The target is a DUF1993 domain-containing protein from an Acetobacteraceae bacterium.

Target sequence: MSMSMYQASVPLFTQLLGGMKGTLAKAKAHAEAKNIEASALLEDRLFPDMFKLSRQVQQATDMACGVARLAGVDVPSLPTAAASFDDMIVRVDAALAFLGGLKAGQIDGSEAKDVTITLRAGPRSFTGQNYLMTWLIPHTTFHITTAYNTLRHRGVEIGKRDFLG

Starting minibinder sequence: SLEERLEELEKLRKEQKEKLKDVKDADKVIELLKEAFDFDFEFKFAFAPDEEYDNDDVIDYFFWKLKEAAKEAAQ

Co-folded model of the target and the binder:
């Protein structure tokens, strides 16, 4: 019994991005309650050699929307503003809206599809299955987890239930 | 004192972000910081070498290394 490519991608990313939206909302409320400047959290890094929080959110949404390449549609241009938690939430909502517009028939059957992405080091090719399982899912999960950890490390009251959505 | 040096480095970090904000190539920022501060470092961002980084990534990393060097020298 094989899993649908759609069921392995869109519902998963929808749930994880929904969880991240919730943790960002709690971070916003935390900052307001404690008179913390939004930039103090959004520009924070879990460690100095890692992306700042706002970039973790951007990477997570970009990776999740990479499912567009399985669906044969253009990768969406997401809102670029990054100065507030509301800007981050607007970006997450745009990614969720894109995912919500995809149909199973666009993605199912893409297991053997050739997917090529352009990286700094040059082009990299995958099968659709490998693109989803070894690239999109790990990267999306990594950036959402890192965003969670950056906020949790700073004392935002979030837990695994928030992460899972 | 170490504390005074670290405060100075934090002020310089903020100043460099403003000074270098219009540099288009983050790899050029690496070269400019090495020369301006006479401090060699290797930029090794923790994740995916294929991910793009920006001037702030480089500047924050560089000053982290400068602060670590200052702490080491004070021991």
């Amino acid at each position: 019994m094989s899993m649908s490519m759609y069921q392995a991608s869109v519902p998963l990313f929808t749930q994880l991005l929904g969880g991240m939206k919730g943790t960002l909302a709690k971070a916003k409320a935390h900052a307001e309650a404690k008179n913390i400047e939004a930039s103090a959290l959004l520009e924070d890094r879990l460690f100095p050699d890692m992306f700042k929080l706002s970039r973790q959110v951007q990477q997570a949404t970009d990776m999740a929307c990479g499912v567009a390449r399985l669906a044969g549609v253009d990768v969406p241009s997401l809102p670029t503003a990054a100065a507030s938690f509301d800007d981050m939430i607007v970006r997450v909502d745009a990614a969720l809206a894109f995912l919500g517009g995809l149909k199973a028939g666009q993605i199912d059957g893409s297991e053997a599809k050739d997917v090529t992405i352009t990286l700094r080091a040059g082009p990299r090719s995958f099968t659709g299955q490998n693109y989803l399982m070894t690239w999109l899912i790990p990267h999306t999960t990594f950036h959402i987890t890192t965003a969670y950890n950056t906020l949790r490390h700073r004392g935002v009251e979030i837990g695994k239930r928030d992460f899972l959505g | 004192s170490l504390e005074e040096r670290l405060e100075e480095l934090e002020k310089l970090r903020k100043e460099q972000k403003e000074k270098l904000k219009d540099v288009k190539d983050a790899d050029k920022v690496i070269e400019l910081l090495k020369e301006a501060f006479d401090f060699d470092f290797e930029f090794k961002f923790a994740f995916a070498p294929d991910e793009e980084y920006d001037n702030d990534d480089v500047i924050d990393y560089f000053f982290w290394k400068l602060k670590e060097a200052a702490k080491e020298a004070a021991q």

All structures and binding effects described here are computed predictions, not laboratory measurements.

Problem 1. How does the starting binder respond to Y53M/Y61F, in its loop and helix 3 respectively?

Solution. Predicted binding is far weaker, so the start remains the incumbent, the best design so far. Binder Y53 lies against target R120 and hydrogen-bonds to it, whereas M53 finds no lasting partner. Binder F61 still meets target D49, which suggests Y53M is the costlier mutation, though neither is tested alone.

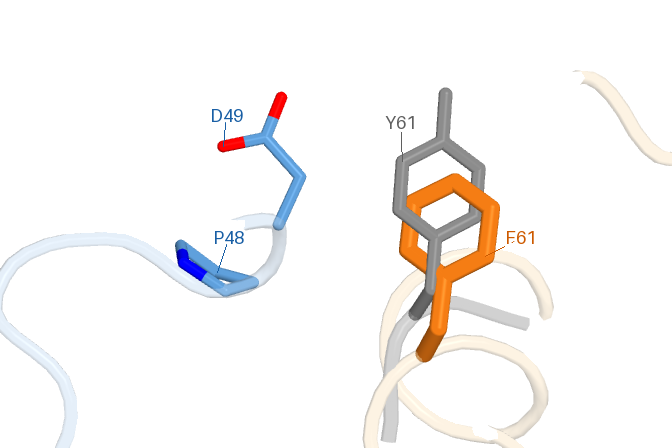
Y61F beside target P48 and D49, with the old side chain gray, the new one orange and target residues blue. Throughout, dashed lines are the polar contacts of just the one model drawn; the text counts only contacts that most of the models share.

Problem 2. What does the loop mutation A46S do?

Solution. It is predicted to bind worse. The backbone hydrogen bond to target D49 survives, while alanine's packing against that residue gives way to a further hydrogen bond. The polar contact may not repay the cost of taking water from the hydroxyl.

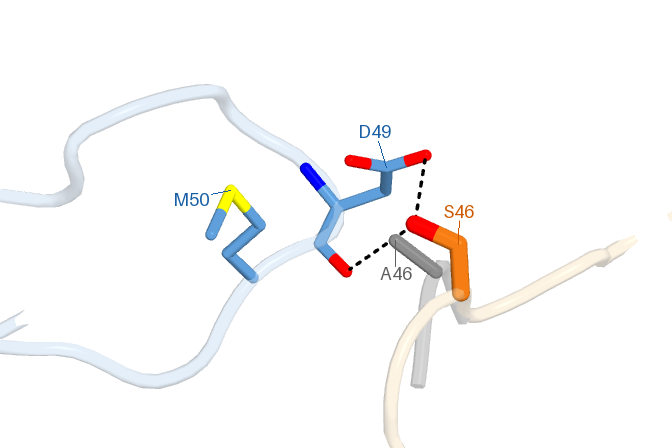
A46S with target D49 and M50.

Problem 3. How does A46R/D57M, spanning the loop and helix 3, fare?

Solution. It is inferior by the score. Binder R46 only grazes target D49, losing the backbone hydrogen bond. Binder M57 rests against target D49, M50 and F51 but cannot keep aspartate's salt bridge to target R45. Either loss could matter.

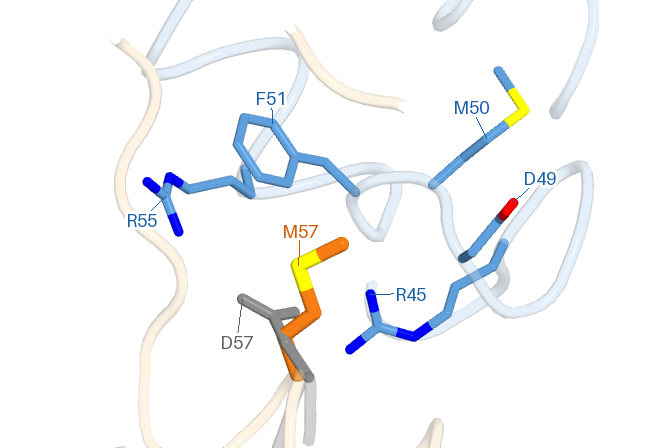
D57M among target R45, D49, M50, F51 and R55.

Problem 4. What follows from A46E/D50Y, both in the loop?

Solution. Predicted binding is stronger, and this design becomes the incumbent. Binder Y50 keeps the contacts with target L119 and W135 and adds a backbone hydrogen bond to target R120, while binder E46 hardly reaches target D49. An aromatic ring plausibly suits leucine and tryptophan neighbours better than a carboxylate does, but this round cannot apportion credit.

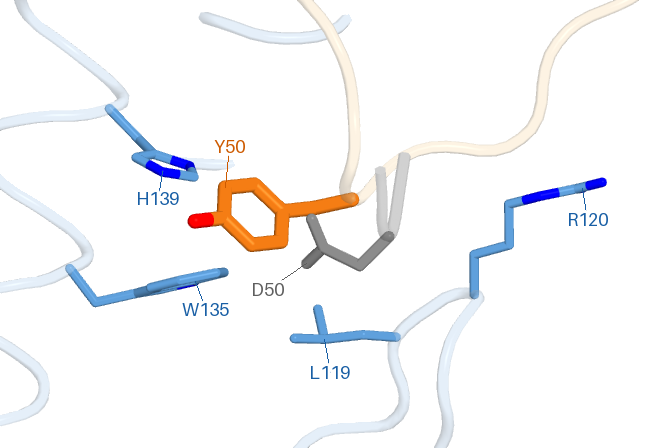
D50Y with target L119, R120, W135 and H139.

Problem 5. Does D56G, in helix 3, help or hurt the new incumbent?

Solution. The mutation is predicted to be damaging. Glycine gives up the salt bridge to target K52 and merely brushes target R45. Several binder links to target R120 also vanish. Both lost charge and a more flexible helix are possible causes.

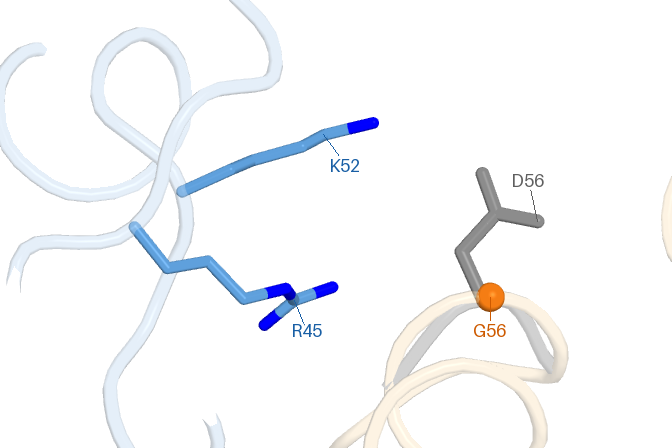
D56G near target R45 and K52.

Problem 6. What happens when F45R/E51K puts positive charges in the loop?

Solution. The variant is predicted to bind worse. Binder F45 lies across target D49, M50 and F51, but its arginine replacement sits near target R120, where repulsion is likely. Binder K51 keeps a hydrogen bond to target Q59 but leaves target F51.

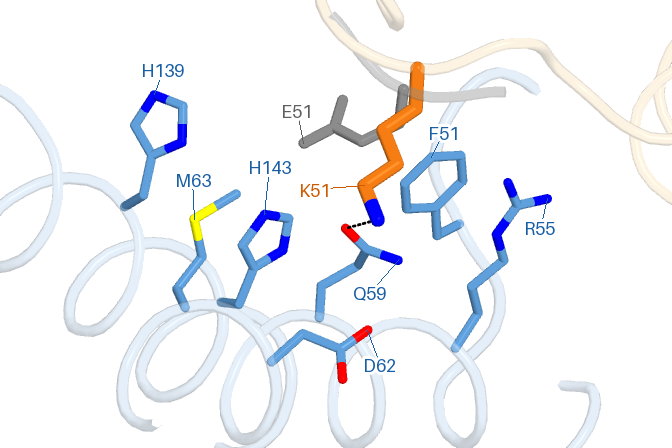
E51K with target F51, Q59, H139 and H143 among its neighbours.

Problem 7. How does E51L/W64I, in the loop and helix 3, compare with the incumbent?

Solution. It is far inferior by the score. In the incumbent, binder E51 hydrogen-bonds to target Q59, and binder W64 covers target F47 and P48. The variant cannot be placed reliably on the target, so there are no new contacts to explain the result.

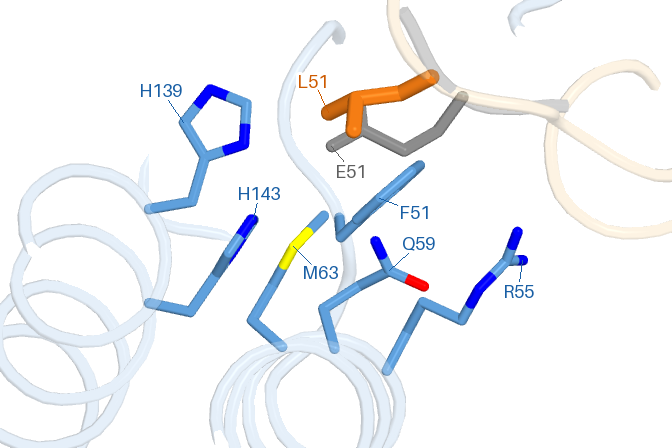
E51L shown with target residues including F51, Q59 and M63.

Problem 8. What is the effect of adding a hydroxyl in the loop through F45Y?

Solution. Predicted binding is much weaker. The phenylalanine's contacts with target D49, M50 and F51 disappear, and the tyrosine makes no consistent replacement. The hydroxyl may be hard to accommodate when the rest of the loop is unchanged.

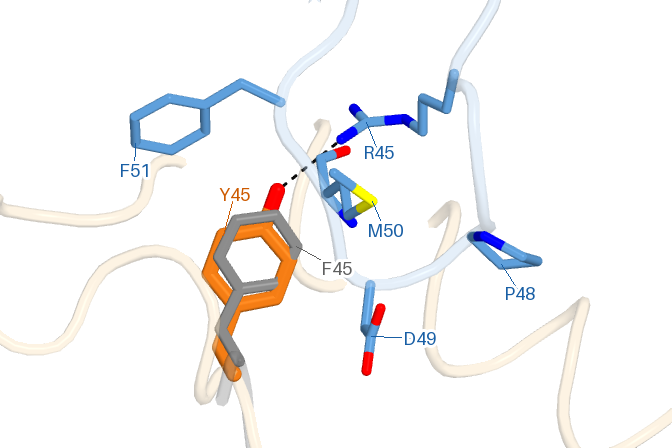
F45Y with target R45, P48, D49, M50 and F51.

Problem 9. How does Y61K, in helix 3, turn out?

Solution. It is predicted to be severely damaging. Lysine touches target D49 as tyrosine does, yet binder F45 leaves target M50 and F51, and binder D27 loses its salt bridge to target R120. The ring may help position the wider interface in a way that an opposite charge beside the aspartate cannot.

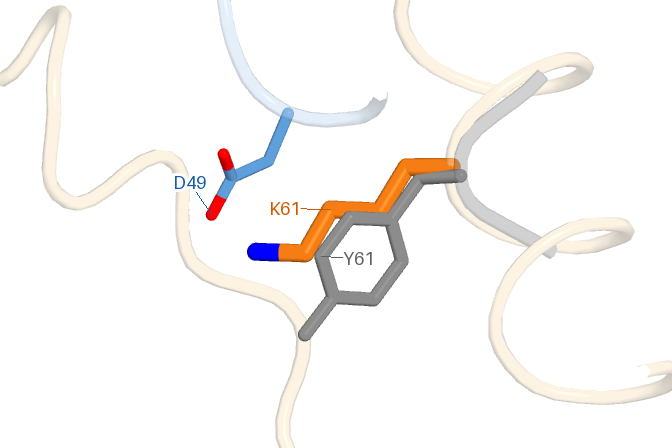
Y61K beside target D49.

Problem 10. What does D56V do in helix 3?

Solution. This design is predicted to bind worse. Valine only skims target R45 and K52, and a salt bridge gained between binder K17 and target E43 does not rescue it. Glycine and valine both forfeit the bridge to target K52, which points to the aspartate's charge as useful.

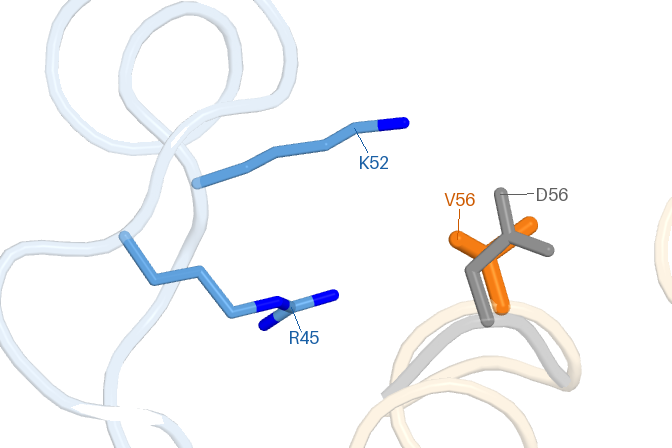
D56V near target R45 and K52.

Problem 11. Where does the conservative pair Y50F/D60N, in the loop and helix 3, stand?

Solution. By the score, it is inferior. Binder F50 keeps target L119 and W135 and reaches H139, but the backbone hydrogen bond to target R120 is gone. Binder N60 trades a salt bridge with target R45 for a hydrogen bond to the backbone of target P48. The two effects cannot be separated.

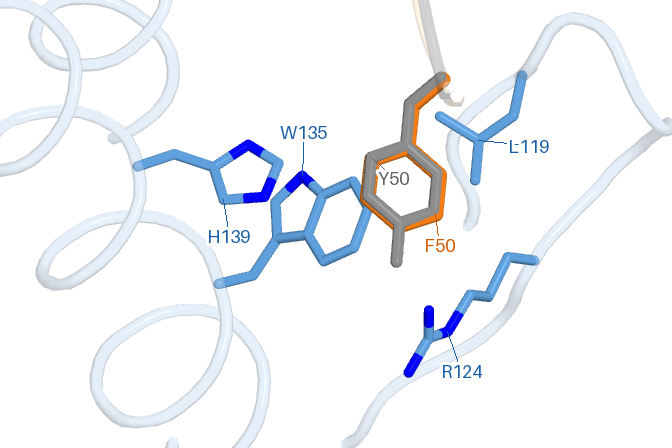
Y50F with target L119, R124, W135 and H139.

Problem 12. What results from combining the loop mutations F45Y/E51L?

Solution. Predicted binding is weaker than the incumbent's. Here binder Y45 stays against target D49, M50 and F51 and hydrogen-bonds to the backbone of the last, so tyrosine can fit. However, binder L51 cannot hydrogen-bond to target Q59, and binder Y50 loses its backbone bond to target R120, which may outweigh the gain.

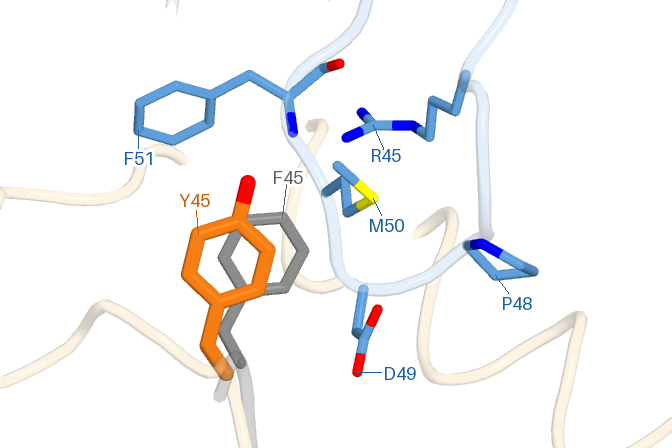
F45Y alongside target R45, P48, D49, M50 and F51.

Problem 13. And what of F45Y/A48L, also within the loop?

Solution. The pair is predicted to be damaging. Binder Y45 retains the ring's packing and hydrogen-bonds to target R45 and the backbone of target M50. Binder A48 nestles against target F51, whereas the bulkier leucine only grazes target R120. The backbone bond from binder Y50 to target R120 is again lost, perhaps reflecting a displaced loop.

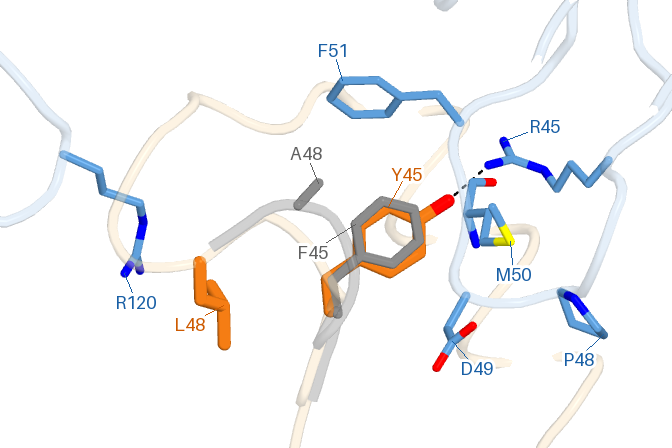
F45Y/A48L with target R45, P48, D49, M50, F51 and R120.

Problem 14. How does the incumbent respond to Y53D/D57Q, in the loop and helix 3?

Solution. It is predicted to bind far worse. Binder position 53 abandons target R120 for a salt bridge with target R55, and binder Q57 exchanges the bridge to target R45 for a hydrogen bond to the backbone of target D49. The binder shifts, its F45 moving over to target R120, which suggests the original pairings help hold it in place.

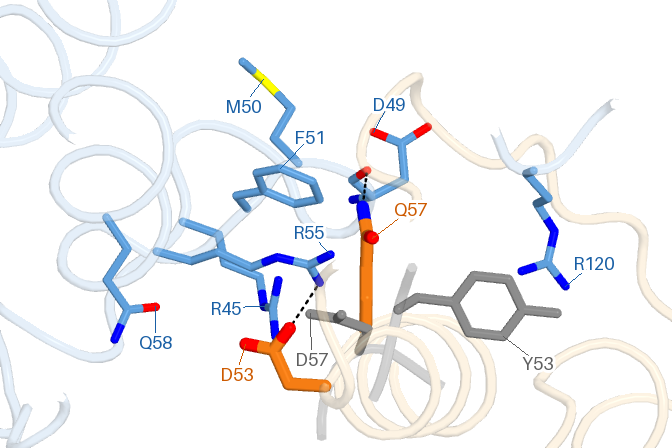
Y53D/D57Q with target residues including R45, D49, F51, R55 and R120.

Problem 15. What comes of E51Y/D60Y, which replaces acids in the loop and helix 3?

Solution. It is superior by the score and becomes the incumbent, with A46E/D50Y retained. Binder Y51 keeps target F51, reaches M63, and hydrogen-bonds to target H139 and H143 instead of Q59. Binder Y60 lies against target R45 and P48, and although its salt bridge is lost, binder D56 now forms one with that arginine. Both rings plausibly fill the surface better, though their separate shares are unknown.

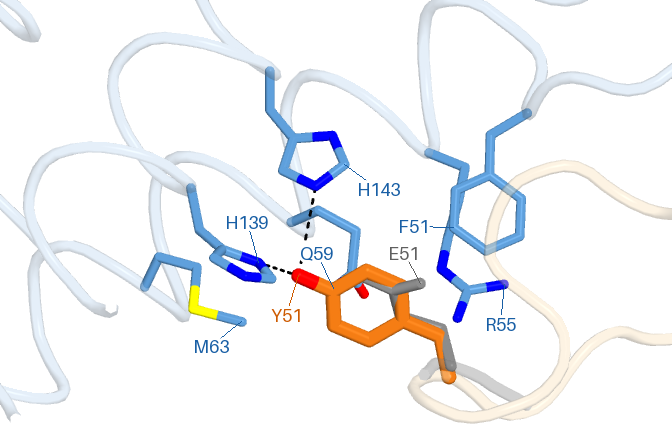
E51Y among target F51, R55, Q59, M63, H139 and H143.

Problem 16. What does replacing the loop proline through P49E do?

Solution. The mutation is predicted to be advantageous and joins the incumbent. The backbone hydrogen bond to target A121 is unchanged, but binder A48 gains a backbone bond to target R120, binder E46 meets target F142, and binder Y51 leans on target H143 rather than Q59. Removing proline's constraint may let the loop settle more closely.

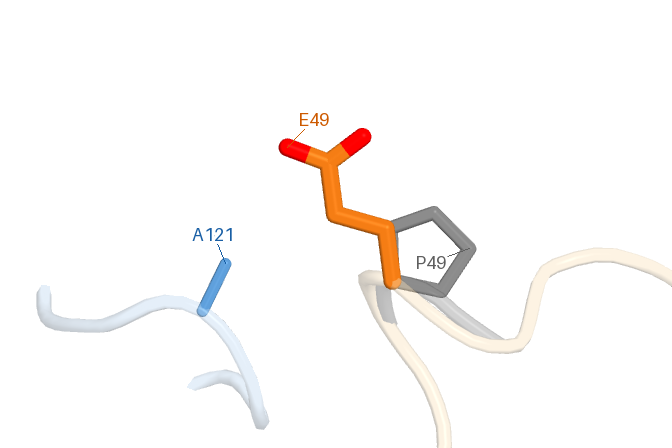
P49E beside target A121.

Problem 17. How does D27E/E49K, in helix 2 and the loop, fare?

Solution. Predicted binding is far weaker. Binder E27 keeps the salt bridge to target R120, and binder K49 the backbone bond to target A121, so these contacts do not explain the drop. Binder E46 leaves target F142 and approaches the like-charged target D49, which may contribute.

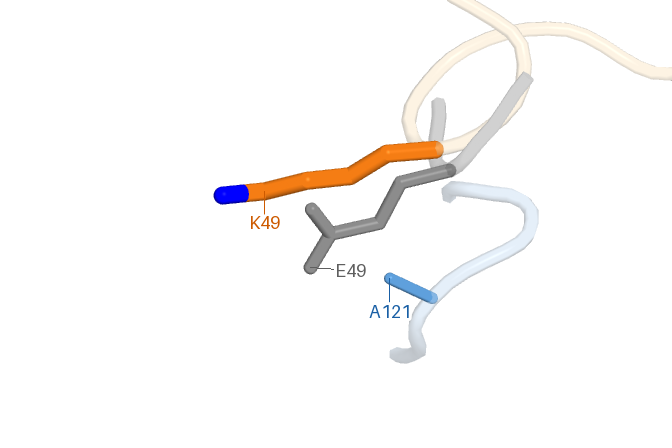
E49K beside target A121.

Problem 18. What is the outcome of the loop pair E49R/Y53N?

Solution. It is far inferior by the score. Binder R49 loses the backbone bond to target A121, and the short binder N53 scarcely reaches target R120. Every round replacing binder Y53 fares much worse, hinting that its ring and hydrogen bond matter, although it is never changed alone.

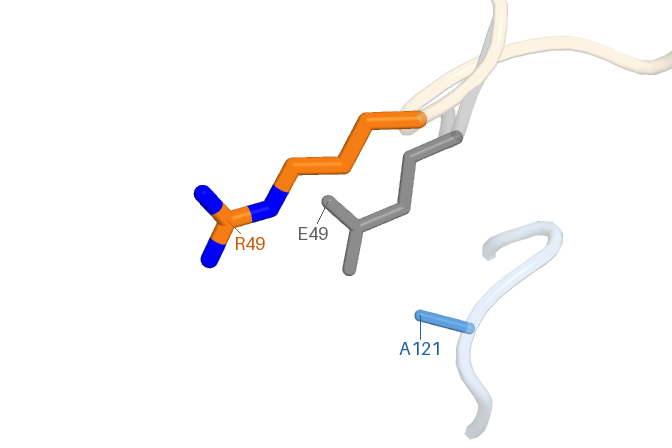
E49R beside target A121.

The best design is the incumbent from round 16, carrying A46E/P49E/D50Y/E51Y/D60Y. It is predicted to bind far better than the start, with a confidently modelled interface.

Final sequence: SLEERLEELEKLRKEQKEKLKDVKDADKVIELLKEAFDFDFEFKFEFAEYYEYDNDDVIYYFFWKLKEAAKEAAQ

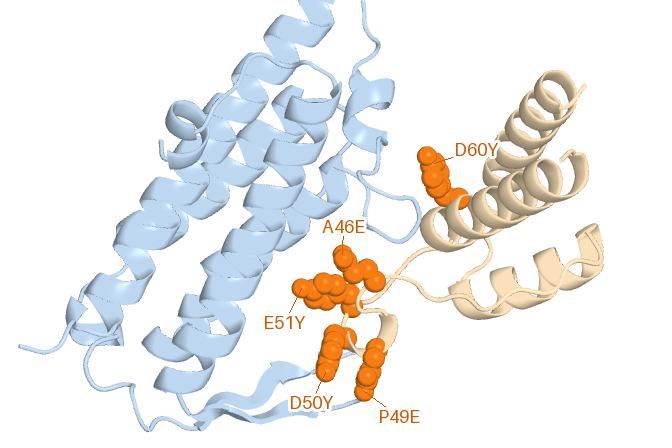
The final complex, with the target pale blue, the binder pale orange and side chains that differ from the start as orange spheres.

The predictions favor a binder loop that combines aromatic side chains with backbone hydrogen bonds to target D49, R120 and A121. They prefer phenylalanine at binder position 45, against target D49, M50 and F51, and tyrosines at binder positions 50, 51 and 53, facing respectively target L119, the patch around target M63, H139 and H143, and target R120. Alanine suits binder position 48, glutamate is preferred to proline at 49, and glutamate is accommodated at 46.

In helix 3, the predictions favor acids at binder positions 56 and 57, opposite target R45 and K52, and aromatic rings at 60, 61 and 64, over target R45, F47, P48 and D49. They argue most directly against serine at binder position 46, tyrosine at 45, lysine at 61 and loss of the acid at 56. On the less certain evidence of paired mutations, they also discourage positive charges in the loop and replacement of binder Y53, D57 or W64.